# Mutating a minibinder against ribosomal protein bS20

An arginine on one helix of bS20 reaches across to hydrogen-bond with the starting binder's backbone. It belongs to a strongly basic site on this small ribosomal subunit protein, here from the Patescibacteria group, and it faces an acidic, 88-residue minibinder. All structures and binding effects are computed, with nothing measured.

Target: MPITKSAKKALRQNKRRRQRNLRQLNAMREIIKKIRKLVDENKKAAEGEPRQGREEALKLLPQAYKVIDKTAKIGVIKRNNAARKKSRLTKLISRGSSETAPKQS

Starting binder: DDYYEYYIEKILSKLGESADILVYDENGNLIAKKEKFEFDDPEDLAQYLILLVPPEDGNYYVYIKDSKGNEYYLKMYFKDGVLYVERQ

Computed backbone of the complex, before any changes:
């Protein structure tokens, strides 16, 4: 592992590409944030209420995958990061249902 | 040498899930600010910093304070199309 005080990254920066990249990054962050909020609302829901947040989050998951993959396609995040984000979202939705669901079939 | 993301991940490994970010130029002027930047991966912060710091020659000083109170001071600068980052 390098022991350095600095790091570098080669970049080609122009105003239009920067604006497009920022818009795409923000779009990805917003859809992930929306899903996290829906799952969090599901965890706080009173017992016996419908799990509307989880169901809504599940409906958004295909769209979230699409946005995350596009963010990686245009080079804003690495492919491994994109894979992690998709996996974490899927686990988040799954854990929300299993960890907070009452034990009722 | 593409150590930037790795370097950011190592120096910011103890971040909470959000951070305040302030960017100053070399004259001390605040030129960019993002409060409560939420992320689930330090690389997201690393990529956001790339987009937040102006792509112009010069030195930029970045202050980051996470939701746990950890503070980080970075110097970032562009030279010949290459972004450099150093912990202060």
């Amino acid at each position: 592992m390098p022991i350095t005080k600095s790091a570098k990254k080669a970049l080609r920066q122009n105003k239009r590409r920067r604006q497009r990249n920022l818009r795409q990054l923000n779009a990805m962050r917003e859809i992930i944030k929306k899903i996290r909020k829906l799952v969090d609302e599901n965890k706080k829901a009173a017992e016996g209420e419908p799990r509307q947040g989880r169901e809504e989050a599940l409906k958004l998951l295909p769209q979230a995958y699409k946005v995350i993959d596009k963010t990686a396609k245009i080079g804003v995040i690495k492919r491994n990061n994109a894979a992690r984000k998709k996996s974490r979202l899927t686990k988040l939705i799954s854990r929300g249902s299993s960890e907070t669901a009452p034990k009722q079939s | 040498d593409d150590y930037y993301e790795y370097y950011i991940e190592k120096i910011l490994s103890k971040l909470g899930e959000s951070a305040d970010i302030l960017v100053y130029d070399e004259n001390g002027n605040l030129i960019a600010k993002k409060e409560k930047f939420e992320f689930d991966d330090p690389e997201d912060l690393a990529q956001y910093l790339i987009l937040l710091v102006p792509p112009e020659d010069g030195n930029y000083y970045v202050y980051i304070k996470d939701s746990k109170g950890n503070e980080y001071y970075l110097k970032m600068y562009f030279k010949d199309g290459v972004l450099y980052v150093e912990r202060q």

Every mutation is in the binder, and each mutant is compared with the parent sequence, meaning the best design so far.

## Tyr4 to Asp, Leu52 to Asp, Leu83 to Ser

With these mutations, the binder is predicted to underperform the parent sequence. Originally Tyr4 rests against target Lys9, Leu52's backbone bonds to target Arg18, and Leu83 pairs its backbone with target Lys9 while touching Leu11. The mutant has no reliable pose, so I can only suspect the loss of hydrophobic side chains.

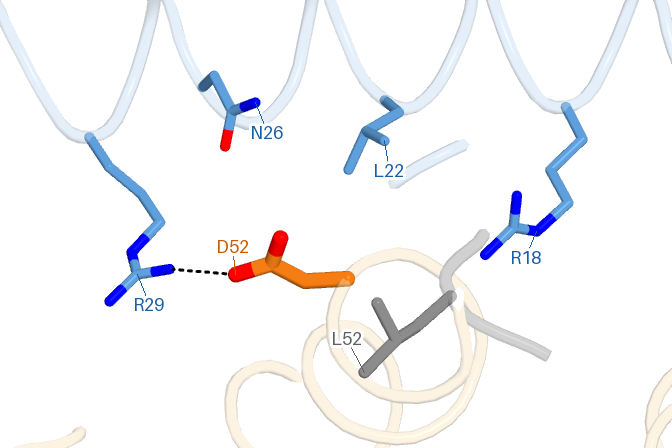
Leu52 to Asp near target Arg18 and Leu22, with the old side chain gray, the new one orange and target residues blue. These views use one predicted model apiece and draw its polar contacts as dashes; the description keeps to bonds found in a majority of the models.

## Glu5 to Tyr, Glu43 to Lys

The computed consequence is a large loss in binding. In the parent sequence, these glutamates, on the binder's first and second helices, form salt bridges with target Lys9 and Arg84 respectively. The mutant cannot be placed confidently, but removing acids and adding a lysine plausibly suits this positive surface poorly.

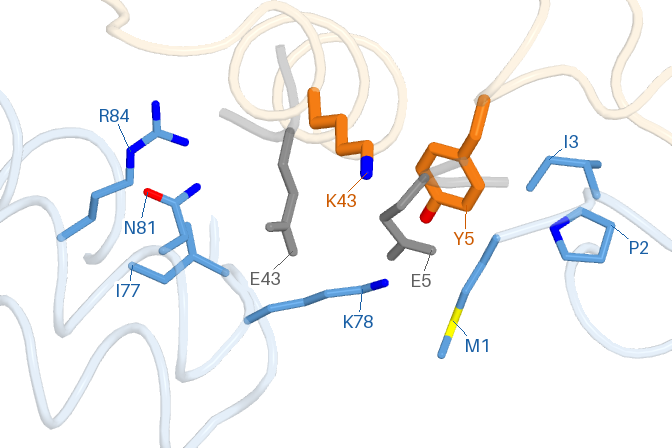
Glu43 to Lys and Glu5 to Tyr, with target Lys78, Asn81 and Arg84.

## Lys10 to Arg, Asp41 to Asn, Leu52 to Ala

Under these mutations, predicted binding is worse, and the pose is uncertain. Lys10 has no stable partner to lose, but the loop residue Asp41 gives up the charge that pairs with target Arg84, and Leu52 is trimmed. Their effects cannot be separated.

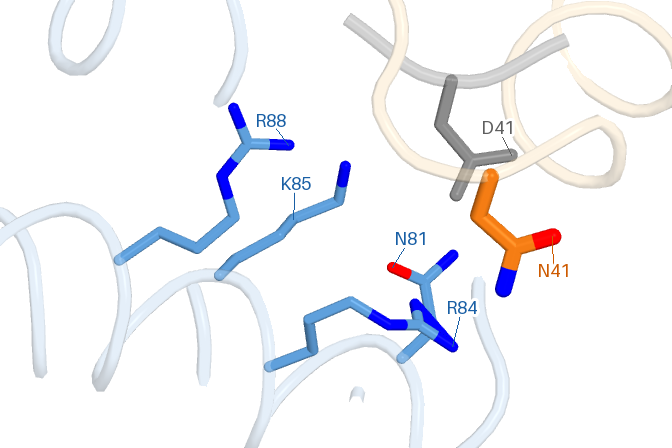
Asp41 to Asn, with target Arg84, Lys85 and Arg88.

## Glu43 to Ala

According to the prediction, this mutant binds worse than the parent sequence. Glu43 lies against target Lys78, hydrogen-bonds to Asn81 and pairs with Arg84, whereas alanine only grazes Asn81. The mutation stands alone, so the carboxylate's reach and charge probably matter.

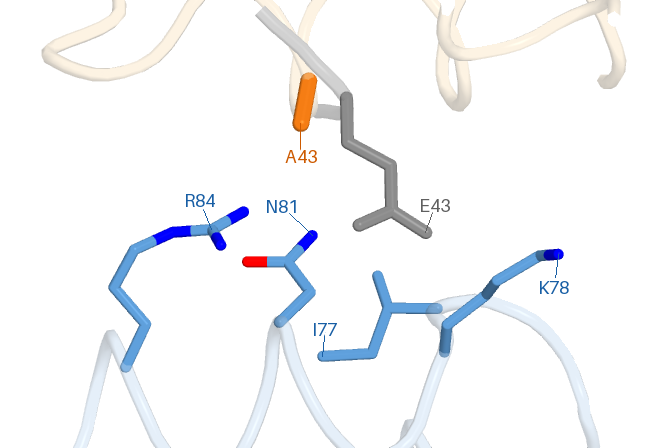
Glu43 to Ala, with target Lys78, Asn81 and Arg84.

## Lys10 to Phe

This mutation produces weaker predicted binding and no dependable pose. Lys10, on the binder's first helix, makes no lasting target contact, so the contacts do not explain the loss.

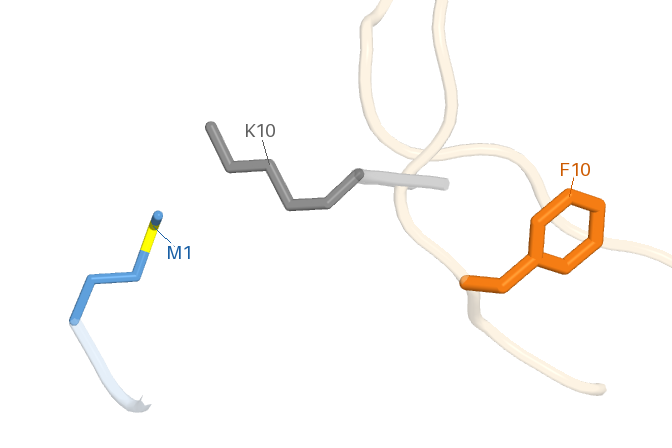
Lys10 to Phe near target Met1, with the mutant laid onto the earlier design's pose.

## Pro55 to Asp

With this mutation, the binder is expected to track the parent sequence closely. The loop proline sits against target Gln13 and Arg18; aspartate drops the Gln13 contact and forms a salt bridge with Arg18. The gain may simply offset the loss, and the mutation is not kept.

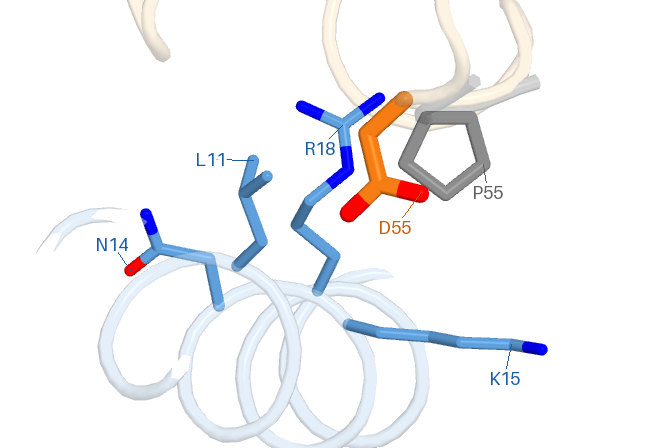
Pro55 to Asp beside target Arg18, with the old binder laid onto the new pose.

## Asp40 to Tyr, Tyr48 to Phe

The modelled result is a loss in binding. In the parent sequence, the loop residue Asp40 pairs with target Arg36 and Lys85, while Tyr48 on the second helix covers target Leu22 and Leu25. With no trustworthy mutant pose, either the missing charge or the missing hydroxyl could be responsible.

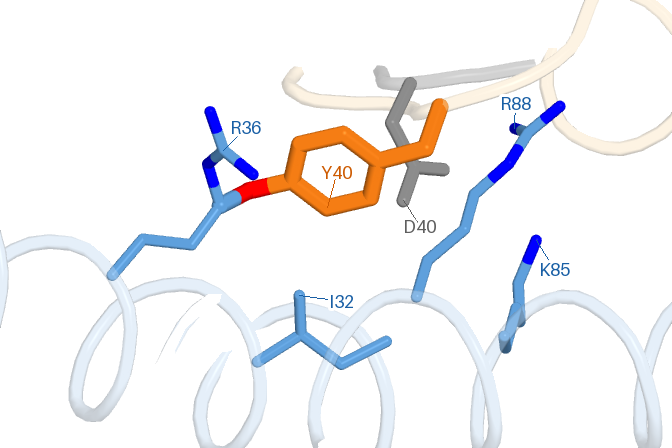
Asp40 to Tyr, with target Arg36, Lys85 and Arg88.

## Glu43 to Asn, Leu52 to Met

Under this pair, computed binding is worse, and the pose is unresolved. Methionine retains the backbone that bonds to target Arg18, but asparagine cannot form Glu43's salt bridge with target Arg84. That fits the alanine result, though methionine may contribute.

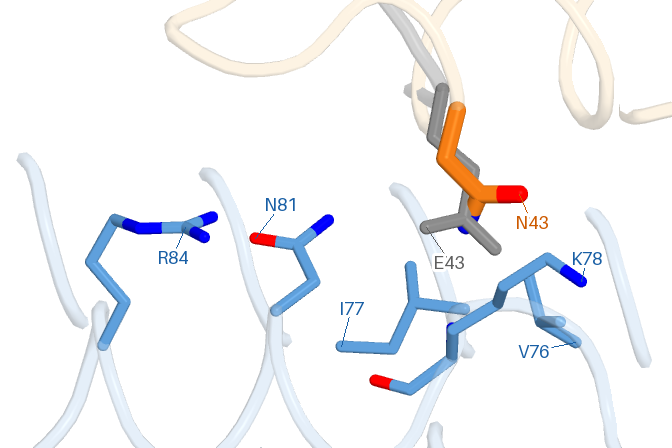
Glu43 to Asn, with target Asn81 and Arg84.

## Lys34 to Tyr, Leu51 to Asn

The prediction has this mutant binding better, and it becomes the parent sequence. Lys34, on the second strand, sits close to target Arg29; tyrosine removes that like-charge pairing without making a stable contact. On the second helix, Asn51 gives up leucine's contact with target Leu25, keeps those with Arg18, Asn21 and Leu22, and adds a hydrogen bond to Asn21. Less repulsion and better polar matching could both help.

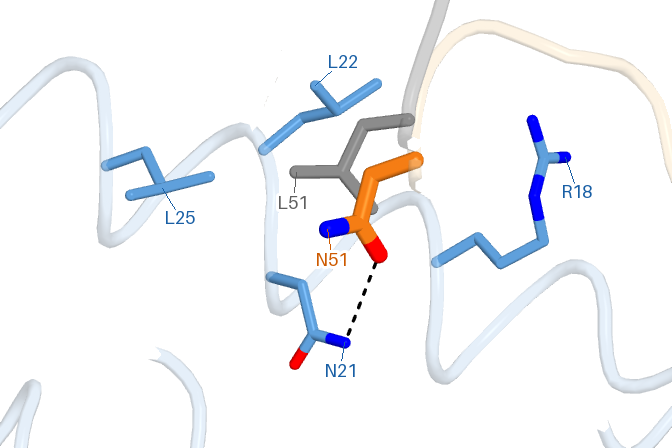
Leu51 to Asn, with target Arg18, Asn21, Leu22 and Leu25.

## Asp44 to Gln

This single mutation produces much weaker predicted binding. From the second helix, Asp44 hydrogen-bonds to target Asn81 and forms a salt bridge with Lys85. The longer, neutral glutamine loses both and leans on target Met28, apparently a poor exchange.

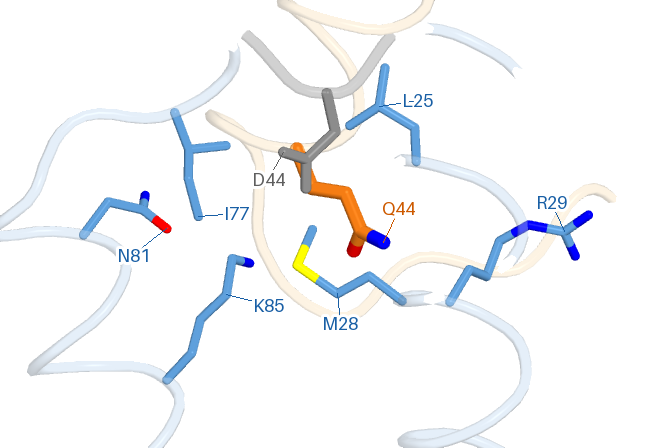
Asp44 to Gln, with target Met28, Asn81 and Lys85.

## Tyr7 to Asp, Asp40 to Glu

With these mutations, the binder should roughly match the parent sequence in predicted binding, and neither is kept. Glu40 preserves the salt bridges to target Arg36, Lys85 and Arg88, while Asp7 abandons tyrosine's hold on target Lys5, Ser6 and Ala7. The pose shifts, and binder Asp41 gains pairings with target Lys85 and Arg88. Either these compensate or the target's N-terminal segment contributes little.

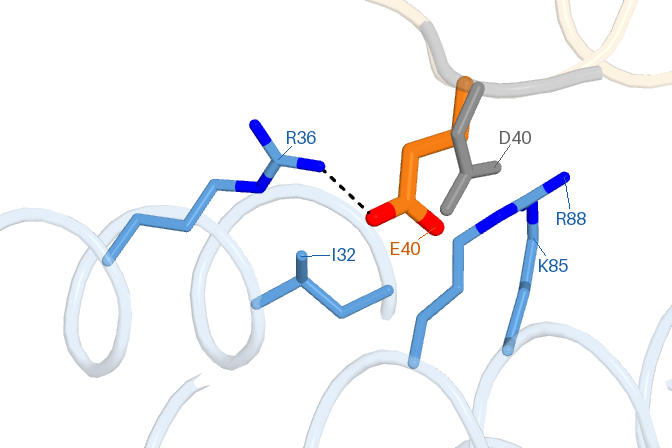
Asp40 to Glu, with target Arg36, Lys85 and Arg88.

## Asp2 to Asn, Asp44 to Glu, Glu86 to Tyr

The calculated effect on binding is a large loss. Position 2 has no stable contact before or after, and position 86 moves from target Ser6 to Thr4. Glu44 keeps the salt bridge with target Lys85 but, like glutamine, loses Asn81. Aspartate's short reach may therefore matter, although this mutant does not isolate it.

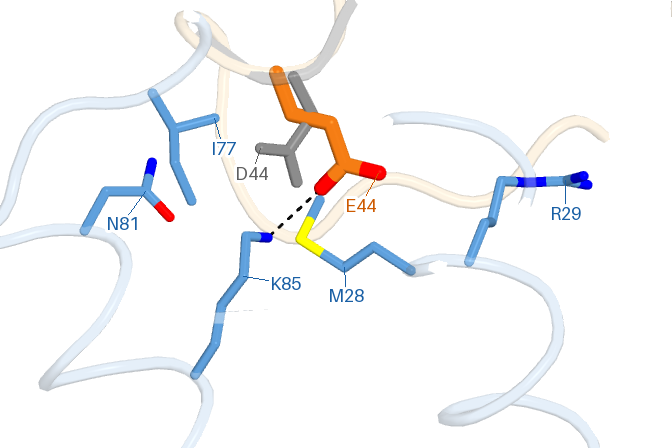
Asp44 to Glu, with target Asn81 and Lys85.

## Tyr4 to Lys, Tyr48 to Leu, Asn51 to Lys

Under these mutations, predicted binding is far worse, with no credible pose. In the parent sequence, Tyr4 touches target Lys9, Tyr48 spans target Leu22 to Arg29 and hydrogen-bonds to Asn26, and Asn51 bonds to target Asn21. Losing that fit while adding positive charge is a plausible cause.

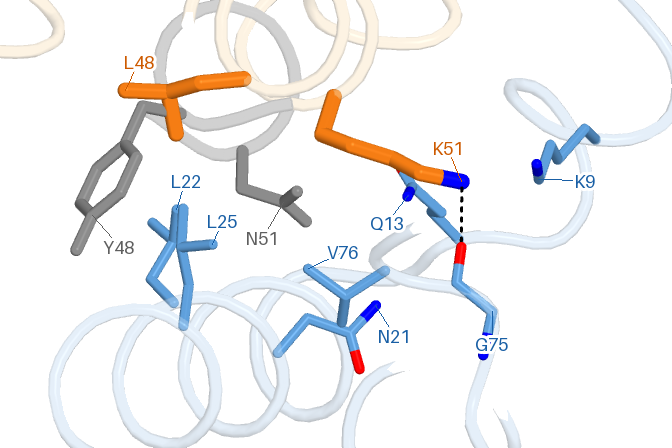
Asn51 to Lys and Tyr48 to Leu, with target Asn21, Leu22 and Leu25.

## Leu83 to Lys

According to the prediction, this mutant binds far better, and it becomes the parent sequence. Leu83, on the fifth strand, pairs with the backbone of target Lys9 and touches Leu11. Lysine does neither and lies near target Arg18, a like charge that cannot itself explain the gain. The pose shifts, however: the binder's first helix lets go of target Lys5 and Lys9, while binder Asn51 settles against Arg18 and Glu56 forms a salt bridge with it. I infer that the benefit comes from this rearrangement.

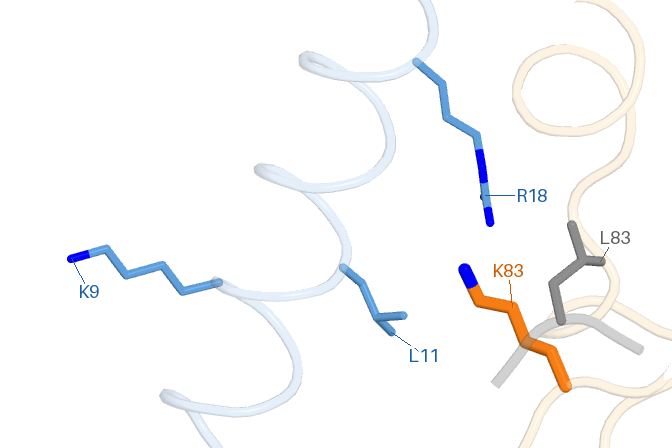
Leu83 to Lys, with target Lys9, Leu11 and Arg18.

## Glu17 to Tyr, Phe37 to Ile, Lys83 to Leu

These mutations produce much weaker modelled binding. Tyr17 only brushes target Arg36, Ile37 lies on target Arg29 as phenylalanine did, and the restored Leu83 finds no stable partner. The pose shifts, and binder Glu56 loses target Arg18 while Glu38 loses its backbone bond to Arg29. The reversion is a natural suspect, but it does not come alone.

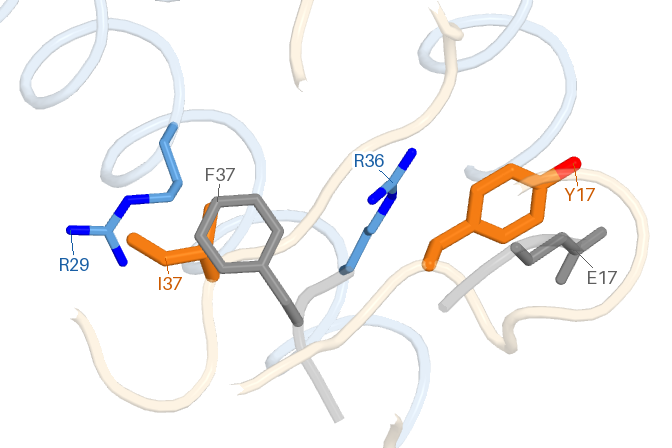
Phe37 to Ile and Glu17 to Tyr, with target Arg29 and Arg36.

## Tyr6 to Phe, Glu35 to Lys, Glu38 to Ile

With these mutations, the binder is predicted to stay level with the parent sequence, and none is kept. Positions 6 and 35 remain without stable contacts. The loop residue Glu38 bonds to target Arg29 through its backbone, and isoleucine merely skims that residue. Acids without a side-chain partner seem more expendable.

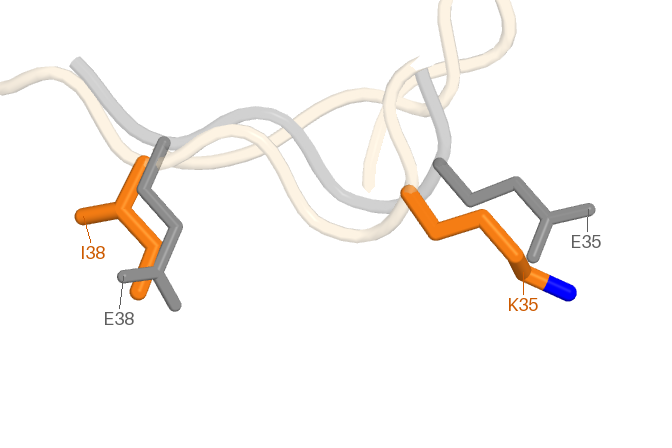
Glu38 to Ile and Glu35 to Lys, with no target residue close enough to draw.

## Leu15 to Ile, Gln47 to Ile, Asp57 to Glu

The predicted consequence is a gain in binding, and all are kept. Position 15 stays out of steady contact. On the second helix, Ile47 trades glutamine's contact with target Val76 for hydrophobic packing against Leu25 and Ile77. The longer Glu57 forms a salt bridge with target Arg18, which aspartate did not. Both are plausible contributors, alongside a regained pairing of binder Glu43 with target Arg84.

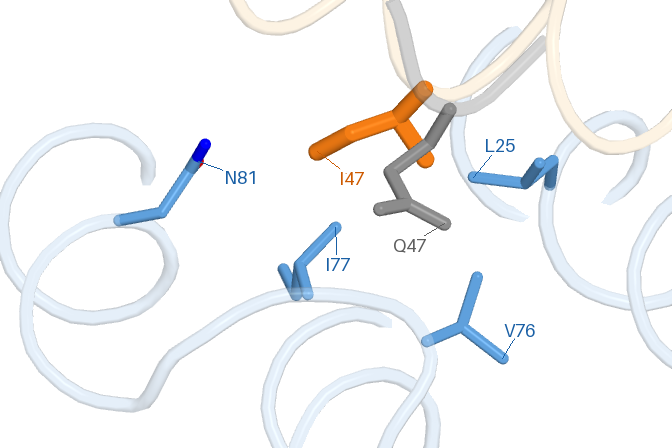
Gln47 to Ile, with target Leu25, Val76 and Ile77.

## What bS20 wants from a binder

The best design carries Leu15 to Ile, Lys34 to Tyr, Gln47 to Ile, Leu51 to Asn, Asp57 to Glu and Leu83 to Lys. It is predicted to bind far better than the start, with a confidently modelled interface.

Final binder: DDYYEYYIEKILSKIGESADILVYDENGNLIAKYEKFEFDDPEDLAIYLINLVPPEEGNYYVYIKDSKGNEYYLKMYFKDGVKYVERQ

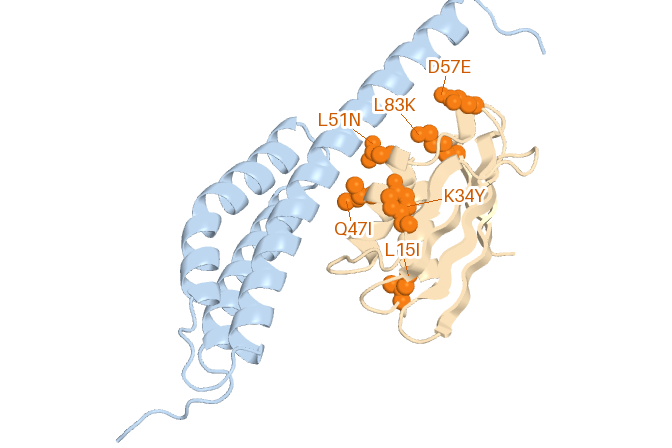
The final complex, with the target pale blue, the binder pale orange and side chains that differ from the start as orange spheres.

The predictions favor acids placed against particular target charges: binder position 40 against Arg36 and Lys85, Asp41 against Arg84 and Arg88, Glu43 against Arg84, and Asp44 against Lys85, with the last two also bonding to Asn81. At the other end of the interface, binder Glu56 and Glu57 engage target Arg18.

Between these clusters, the favored design offers hydrophobic surface, with Ile47, Tyr48 and Leu52 covering target Leu22, Leu25 and Ile77, and Phe37 lying on Arg29. Binder Asn51 and the Tyr48 hydroxyl suit the target's Asn21 and Asn26.

The predictions argue against neutralizing the paired acids, lengthening Asp44 or replacing Tyr48, though some of that evidence comes from combined mutations. Positive charge facing this site is generally suspect, yet Lys83 is favored, apparently through a change of pose that gives up contacts with the target's N-terminal segment.